# Fitting an antibody Fv to a mixed polar and nonpolar face of a DUF4406 protein

This site poses a problem of mixed chemistry. Glutamates and an arginine share a helical face with isoleucines and a phenylalanine, and a neighbouring stretch of chain interleaves more acids with leucine and proline. A binder has to cover nonpolar surface without stranding the charges beside it.

The target is a DUF4406 domain-containing protein from Bacteroidales, possibly a single domain of it: MKIYISLPISGHDIEQVEARCIFTAAMLQEQGHTPISPLELDHRDPEDYEAVIGTDITALLCCDAVYFCKDWETSRGCRLEYQAAKIYGKEIILEQ

The starting binder is an antibody Fv: VH: EVKLQQSGAELVKPGASVKLSCTASGFTFGYPITHWVKQRPGQGLEWIGRISNYNRKTKYDPKFQGKATITVDMYSNIAYLRLTSLTSEDTAVYYCGRYDSDDGLGLWGAGTTVTVSS VL: DIELTQSPSSVPVTLGESVSISCRSSTSLLEDSEYEILYWFLQRPGQSPQLLIYYVSNRASGVSDRFSGSGSGTDFTLRISRVEAGDFGVYYCLQLTKIPGTFGSGTKLEIK

Computed backbone of the complex, before any changes:
Amino acid sequence: MKIYISLPISGHDIEQVEARCIFTAAMLQEQGHTPISPLELDHRDPEDYEAVIGTDITALLCCDAVYFCKDWETSRGCRLEYQAAKIYGKEIILEQ
Amino acid sequence: EVKLQQSGAELVKPGASVKLSCTASGFTFGYPITHWVKQRPGQGLEWIGRISNYNRKTKYDPKFQGKATITVDMYSNIAYLRLTSLTSEDTAVYYCGRYDSDDGLGLWGAGTTVTVSS
Amino acid sequence: DIELTQSPSSVPVTLGESVSISCRSSTSLLEDSEYEILYWFLQRPGQSPQLLIYYVSNRASGVSDRFSGSGSGTDFTLRISRVEAGDFGVYYCLQLTKIPGTFGSGTKLEIK
């Protein structure tokens, strides 16, 4: 499956976010999936939040499933992505 | 194939400023983090700082506060290192390194030599 | 700031031998951090750094399985089996777990 990775980014150490994305992607690849990380997306204007979240939602909607990392509920972006996944019938996978 | 191309060698006088560039080619911009590293002749590697393209936030080693400024141009996919008030201690090779989604800090430029000559 | 102490500073090695290089952190990289952002690089003479190992034990793409990384907390090791001519140069560890990032002092691998 093509799986979008949803995780908190704002307010976190970016180096730790990078590591989480890399390890999560590796796990999904080992299960035979194609991971899509928000850190790999072309955010042409990263200070334009609307454009950033729009790009993320577009990538999510092109996937079969969404993988939600721990503490996703604390993030406004992850909560938006959760609602998008529900509305558009994407498979929802929650990290234990 | 992704590559980092760094600007050419600089011969500058003490007290001047210089702006070095690091251009990503071969794929995506918006790559989240670019690091700058200094190496003086015959010495080890020193971390200067990094910029996150995701939010344009910078972090520096305190030794380079006021000396170095890291910026990025997202449209051209170029990261910059500006060095001010140059002294002989700034004579070094400066490398840019960049996050690679497969390997972490796996993409490196060939380095730019800065020579500060009185 | 975190200090990374590498040992040995230099090690002469015969082709085909194995060698271990140590990187010790002044503070645990797991203190208040989920991931140990520790890298190993090789810098051959006149070249830019080449990534070998990321996040303690993960080999970078295209890096030979003769290289392996291990450790946790304060003590980290790079092992090189069956040393080849292309392996000679200076090895550096780098931590980015806690900013500012810091490099180890380097370990020079030389022909015995």
């Amino acid at each position: 499956m093509k799986i979008y990775i949803s995780l908190p980014i704002s307010g976190h150490d970016i180096e730790q976010v990078e590591a989480r994305c890399i390890f999560t992607a590796a796990m999904l690849q080992e299960q035979g999936h194609t991971p899509i990380s928000p850190l790999e997306l072309d955010h042409r204007d990263p200070e334009d939040y609307e454009a950033v979240i729009g790009t993320d939602i577009t990538a999510l909607l092109c996937c079969d499933a969404v993988y939600f990392c721990k503490d996703w509920e604390t993030s406004r972006g992850c909560r938006l992505e959760y609602q998008a996944a529900k509305i558009y019938g994407k498979e929802i996978i929650l990290e234990q | 194939e992704v590559k980092l191309q760094q600007s050419g060698a600089e011969l500058v006088k003490p007290g001047a400023s210089v702006k070095l560039s690091c251009t990503a080619s071969g794929f995506t911009f918006g790559y989240p983090i670019t690091h700058w590293v200094k190496q003086r002749p015959g010495q080890g590697l020193e971390w200067i700082g990094r910029i996150s393209n995701y939010n344009r936030k910078t972090k520096y080693d305190p030794k380079f506060q006021g000396k170095a400024t890291i910026t990025v141009d997202m449209y051209s996919n170029i990261a910059y290192l500006r060095l001010t008030s140059l002294t002989s201690e700034d004579t070094a090779v400066y490398y840019c390194g960049r996050y690679d989604s497969d390997d972490g800090l796996g993409l490196w430029g060939a380095g730019t030599t800065v020579t500060v000559s009185s | 700031d975190i200090e990374l102490t590498q040992s040995p500073s230099s090690v002469p090695v015969t082709l085909g031998e194995s060698v271990s290089i140590s990187c010790r952190s002044s503070t645990s990289l797991l203190e208040d951090s989920e991931y140990e952002i520790l890298y190993w690089f090789l810098q051959r003479p006149g070249q830019s750094p080449q990534l070998l190992i990321y996040y303690v034990s993960n080999r970078a793409s295209g890096v030979s399985d003769r290289f392996s990384g291990s450790g946790s907390g304060t003590d980290f090791t790079l092992r090189i089996s069956r040393v080849e001519a292309g392996d000679f140069g200076v090895y550096y560890c780098l931590q980015l777990t806690k900013i500012p990032g810091t490099f180890g002092s380097g370990t020079k691998l030389e022909i015995k």

Every structure here is a prediction, and every binding outcome is computed from those structures rather than measured. H: and L: mark the binder's heavy and light chains, numbered sequentially rather than by an antibody scheme, and target residues have no prefix. Each design is compared with the baseline, the best design up to that point.

## The helical face from I14 to F23

The first design, H:I33→K + H:Y99→Q, has a far lower predicted affinity than the starting Fv. In the baseline, H:I33 lies against I14 and E18, while H:Y99 covers E18 and I22. The variant cannot be placed reliably on the target, so its contacts are unknown. Losing nonpolar cover at both isoleucines may be responsible, as may crowding a lysine against I14, but the two substitutions cannot be separated.

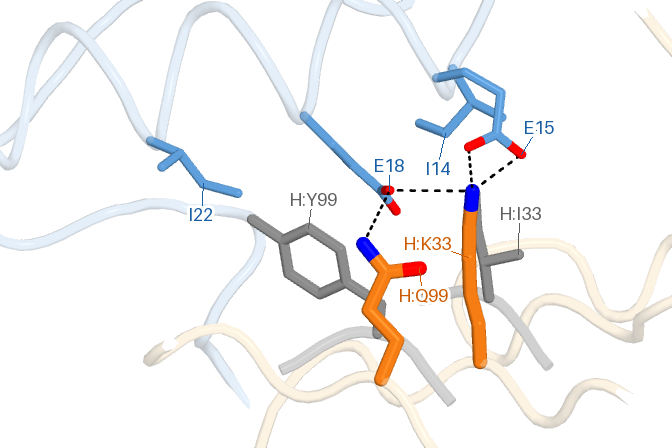
H:I33→K + H:Y99→Q near I14, E15, E18 and I22, with old side chains in gray, new ones in orange and target residues in blue. The close-ups each come from a single predicted structure, whose polar contacts are dashed; the discussion ignores those that don't recur across predictions.

H:F29→Y + L:Y55→S is predicted to be severely damaging. The baseline's H:F29 rests on D42, and L:Y55 spreads over A19, I22 and F23. Again, no trustworthy complex emerges. Serine is much too small to replace a ring on that nonpolar patch, which makes it the likelier cause, although this pair alone does not establish that.

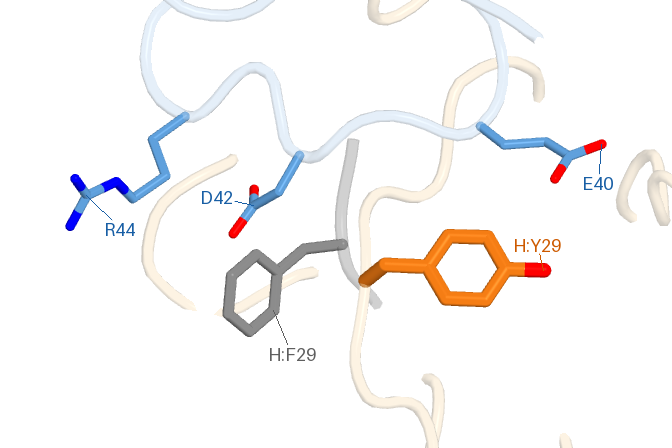
H:F29→Y near E40, D42 and R44, with the variant laid onto the earlier design's pose.

On its own, H:F29→Y is predicted to be tolerated, with no real gain. The ring moves from D42 to E40. Elsewhere, H:Y31 meets P46 and H:M74 meets R44, while H:I33 loses I14. The baseline stays, and the neutral result points to L:Y55→S as the main liability in the previous design.

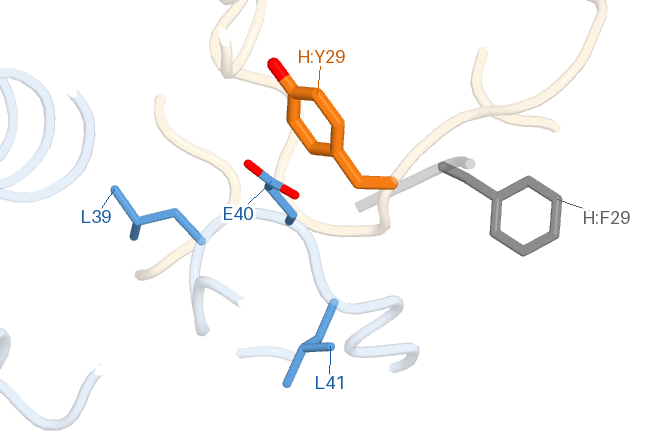
H:F29→Y near L39, E40 and L41, with the old binder laid onto the new pose.

L:Y35→K is expected to hurt. This CDR-L1 tyrosine lies across Q16, A19, R20 and F23, and also makes a backbone hydrogen bond with Q16. With lysine, the binding mode becomes uncertain. A flexible chain probably replaces the broad ring poorly, and its positive charge could be repelled by R20.

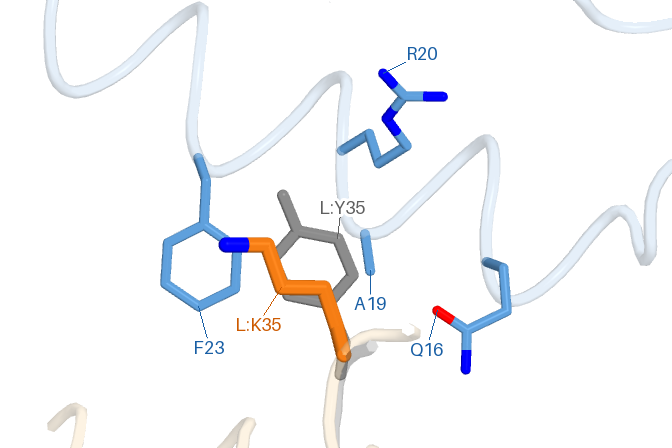
L:Y35→K beside Q16, A19, R20 and F23.

For H:R50→K + L:Y35→R, predicted affinity is far lower. The pair alters the baseline's salt bridge from H:R50 to E15 along with the same tyrosine contact, and the model finds no dependable arrangement. Arginine, like lysine, would bring positive charge near R20. The shorter side chain at H:50 may also reach E15 less well, but its share of the loss is unknown.

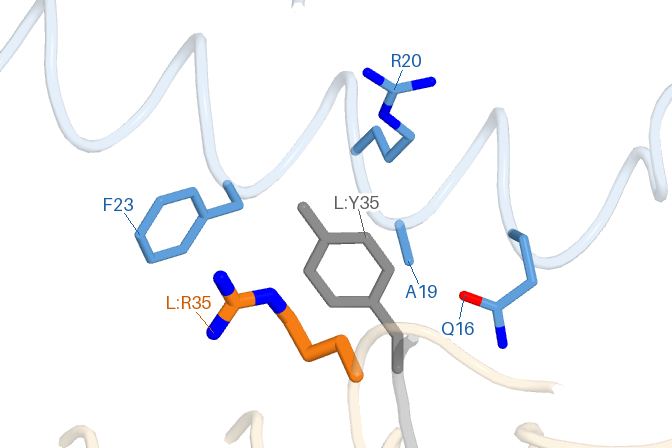
L:Y35→R beside Q16, A19, R20 and F23.

## Between I22 and E40

H:F29→N + H:S101→L leaves predicted affinity essentially unchanged. H:N29 gives up the contact with D42 and only grazes E40. H:S101 had donated or accepted a hydrogen bond at E40, whereas leucine nestles among C21, I22, A25, S37 and E40. The wider contact may offset the lost bond or the lost ring, but it yields no net advantage, and neither substitution is kept.

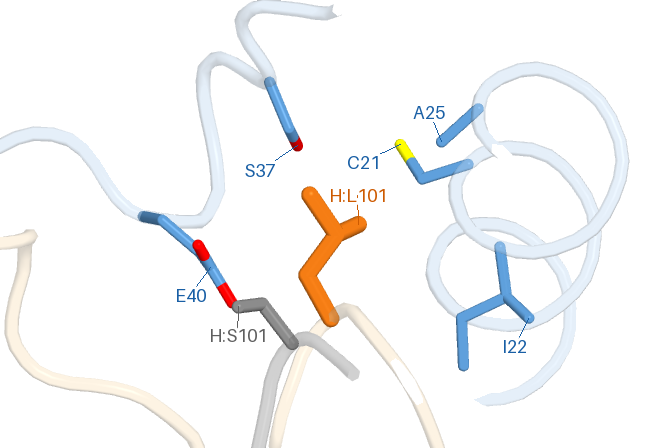
H:S101→L among C21, I22, A25, S37 and E40.

The combination H:F29→Y + L:Y55→Q is expected to hurt. H:Y29 just brushes E40. L:Q55 still touches I22 and hydrogen-bonds to the backbone of A19, but no longer covers F23. H:M74 gains R44 and L:Y54 gains I22, while H:I33 loses I14 and L:Y35 loses its packing against Q16. Since H:F29→Y alone is neutral, the glutamine is the probable cause. It fares less badly than serine, yet neither polar residue seems to replace the ring.

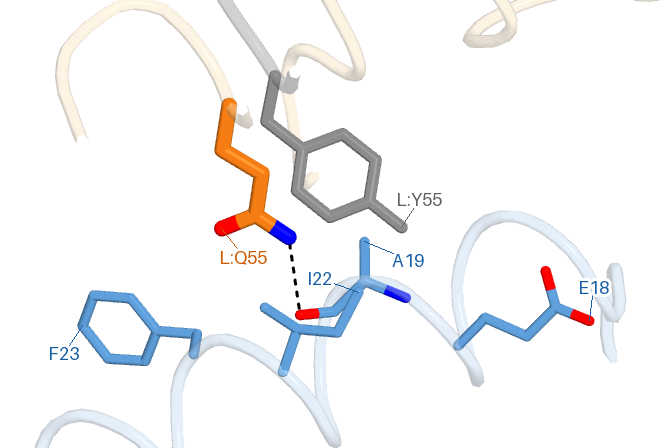
L:Y55→Q near E18, A19, I22 and F23.

## The heavy-chain loops around E18 and I22

H:G30→F + H:Y99→T is predicted to be advantageous. H:G30 had only skimmed L39 and L41, and phenylalanine now provides a side chain that rests against D42. At H:99, threonine gives up the tyrosine's contact with I22 but stays against E18 and forms a hydrogen bond to it. A short hydroxyl side chain plausibly suits this carboxylate, though the added ring could equally account for the gain. Both substitutions enter the baseline.

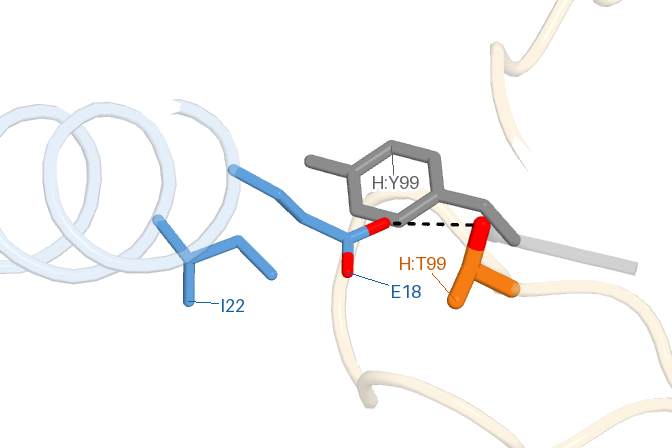
H:Y99→T near E18 and I22.

With H:N55→D + H:T99→S, predicted affinity is higher again. H:55 makes only a glancing contact with P46, as either asparagine or aspartate. H:S99 keeps the hydrogen bond to E18 without the threonine's packing, which suggests that the hydroxyl matters more than the methyl group. These contacts do not explain the improvement or assign it to either substitution. Both are carried forward.

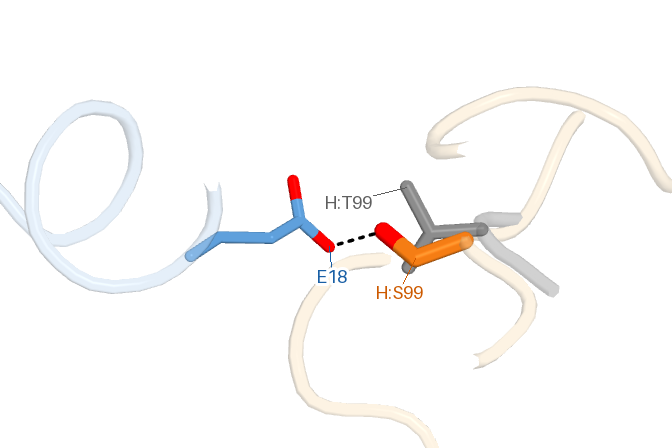
H:T99→S beside E18.

H:D103→T is expected to help. The aspartate has no persistent contact with the target, and threonine only grazes I22, while H:P32 loses its contact with L39. So little new contact hardly explains the gain. Removing a negative charge near a glutamate-rich surface may relieve repulsion, or the CDR-H3 loop may settle differently. This design becomes the baseline.

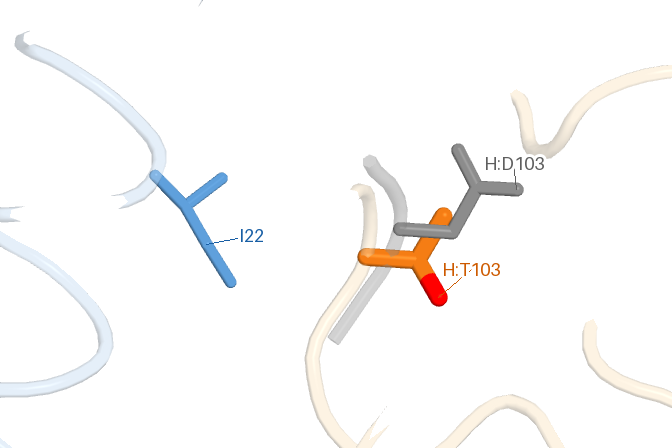
H:D103→T near I22.

## The rim of the interface

H:F29→Y + L:I99→L produces no clear change in predicted affinity. In this baseline H:29 no longer contacts the target consistently, and tyrosine does not alter that. Leucine at L:99 leans on E15 just as isoleucine does, and H:P32 regains L39. The two aliphatic side chains appear interchangeable here, and the baseline stands.

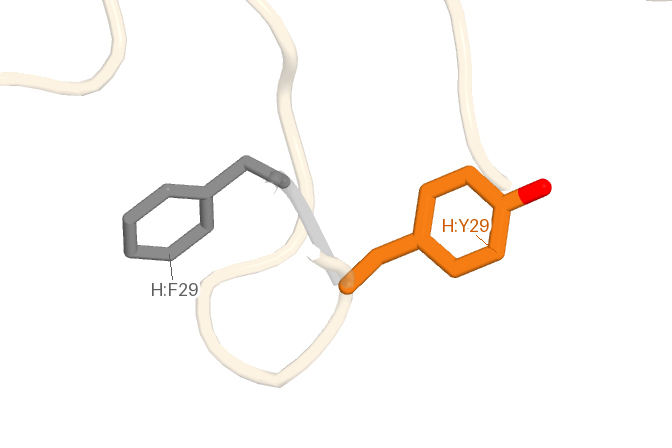
H:F29→Y, with no target residue close enough to be drawn.

H:I33→A + H:S101→P is predicted to be tolerated, without improving on the baseline. Alanine no longer reaches I14, proline sits against E40 as serine did, and L:Y35 loses its packing with Q16. The isoleucine's contact therefore seems dispensable in this background. That hints that the first design suffered from what it introduced, or from the change at H:99, more than from losing isoleucine.

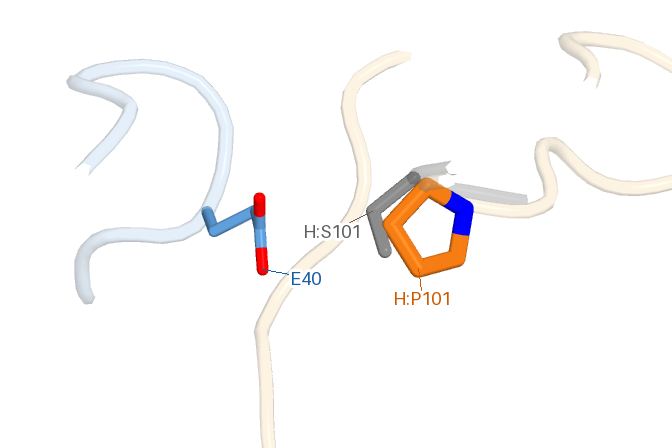
H:S101→P beside E40.

The framework substitution L:Y54→G is expected to be neutral and is not retained. This tyrosine only skirts I22, and glycine makes no lasting contact. H:P32 picks up L39, while L:Y35 loses packing with Q16 and L:I37 loses A19. Unlike its neighbour L:Y55, the ring covers little of the target, which probably explains why it can go.

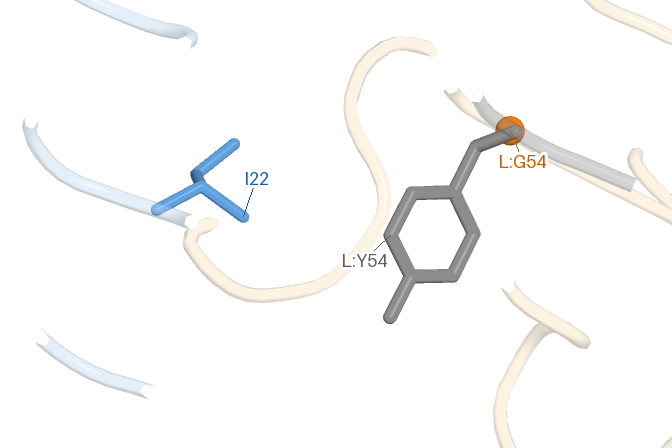
L:Y54→G near I22.

## The heavy chain from E15 to P46

Predicted affinity is much lower with H:P32→A + H:D102→K. H:32 has no stable contact before or after, and H:K102 only brushes I22 and E40, where aspartate brushed I22. The whole pose shifts, however. H:F27 meets D42 and H:F30 meets H43 and P46, while H:S52 leaves I14 and H:Y54 leaves L39 and H43. Either substitution might reshape its loop and displace CDR-H2. Adding positive charge near an acidic surface is evidently no guarantee of a better prediction.

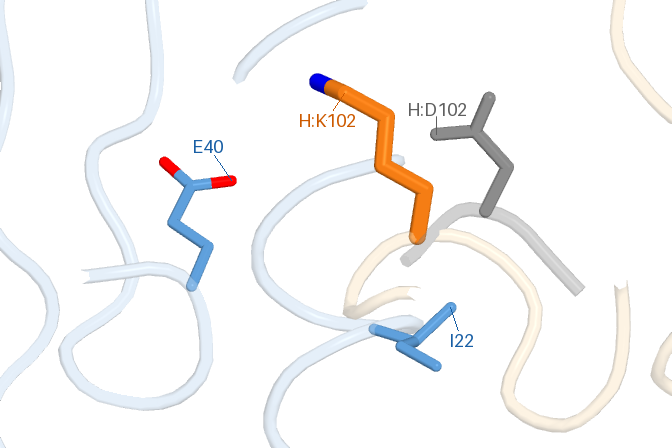
H:D102→K near I22 and E40.

H:F29→Y, now alone in the current baseline, is predicted to be tolerated but no better. Phenylalanine has no regular partner on the target, and tyrosine makes only a marginal approach to E40. The extra hydroxyl seems to find little to do, so phenylalanine stays.

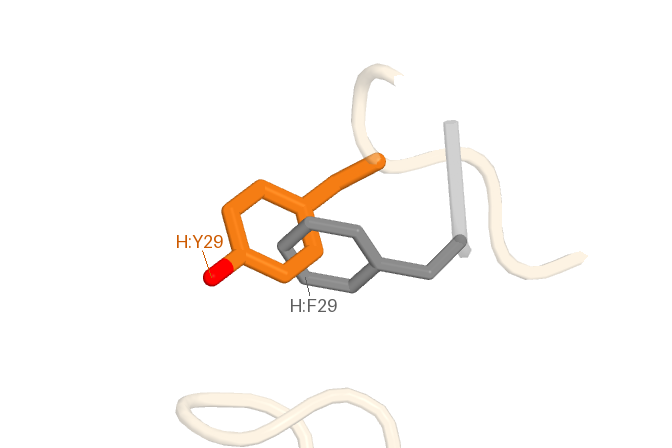
H:F29→Y, with no target residue near enough to be shown.

H:R50→Y is predicted to be damaging. The salt bridge to E15 gives way to a neutral hydrogen bond and a contact with I14, and H:K59 forms a new salt bridge with D13. Meanwhile L:E34 loses its backbone hydrogen bond with Q16, and L:Y35 loses its packing there. The new contacts apparently cannot make up for the arginine's charge pairing and the looser hold of CDR-L1. The baseline is unchanged.

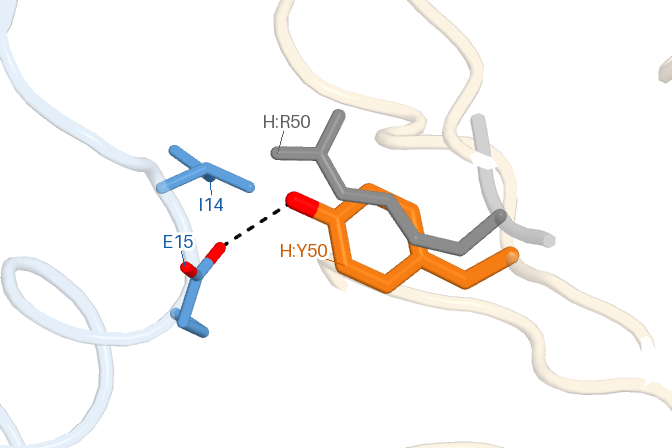
H:R50→Y near I14 and E15.

## The whole interface

The best design carries H:G30→F + H:N55→D + H:Y99→S + H:D103→T. Its predicted affinity is far higher than that of the starting Fv, and its interface is modelled with confidence.

Final sequence: VH: EVKLQQSGAELVKPGASVKLSCTASGFTFFYPITHWVKQRPGQGLEWIGRISNYDRKTKYDPKFQGKATITVDMYSNIAYLRLTSLTSEDTAVYYCGRSDSDTGLGLWGAGTTVTVSS VL: DIELTQSPSSVPVTLGESVSISCRSSTSLLEDSEYEILYWFLQRPGQSPQLLIYYVSNRASGVSDRFSGSGSGTDFTLRISRVEAGDFGVYYCLQLTKIPGTFGSGTKLEIK

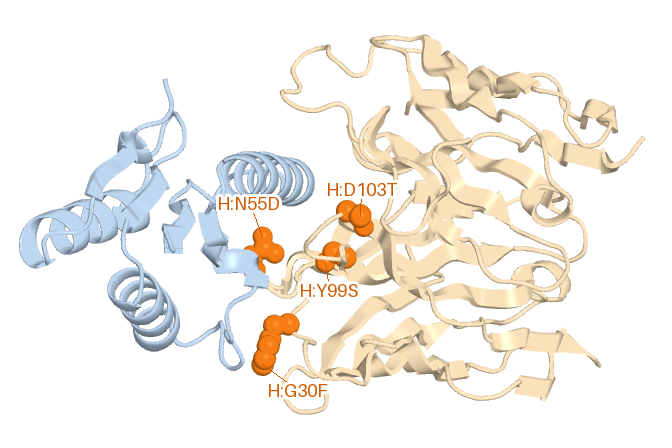
The final complex, with the target in pale blue, the binder in pale orange and the side chains that differ from the start as orange spheres.

The predictions favor aromatic cover on the helix, with L:Y35 across Q16, A19, R20 and F23, and L:Y55 over A19, I22 and F23. They also favor specific partners for the neighbouring charges: arginine at H:50 for E15 and a small hydroxyl side chain at H:99 for E18, the latter supported only by paired substitutions. The salt bridge from L:E34 to R20 persists, as do the contacts of H:Y54 with I9, L39 and H43 and of H:R56 with P46, though none of these positions is varied.

At the edges, the preferred design has neutral threonine in place of aspartate at H:103, and a ring at H:30 that ends up against E40. H:29, H:101, L:54 and L:99 accept the replacements tried, and H:33 accepts alanine, all without predicted gain. The predictions argue against positive charge at L:35, polar non-aromatic residues at L:55, giving up the arginine at H:50, and combining alanine at H:32 with lysine at H:102.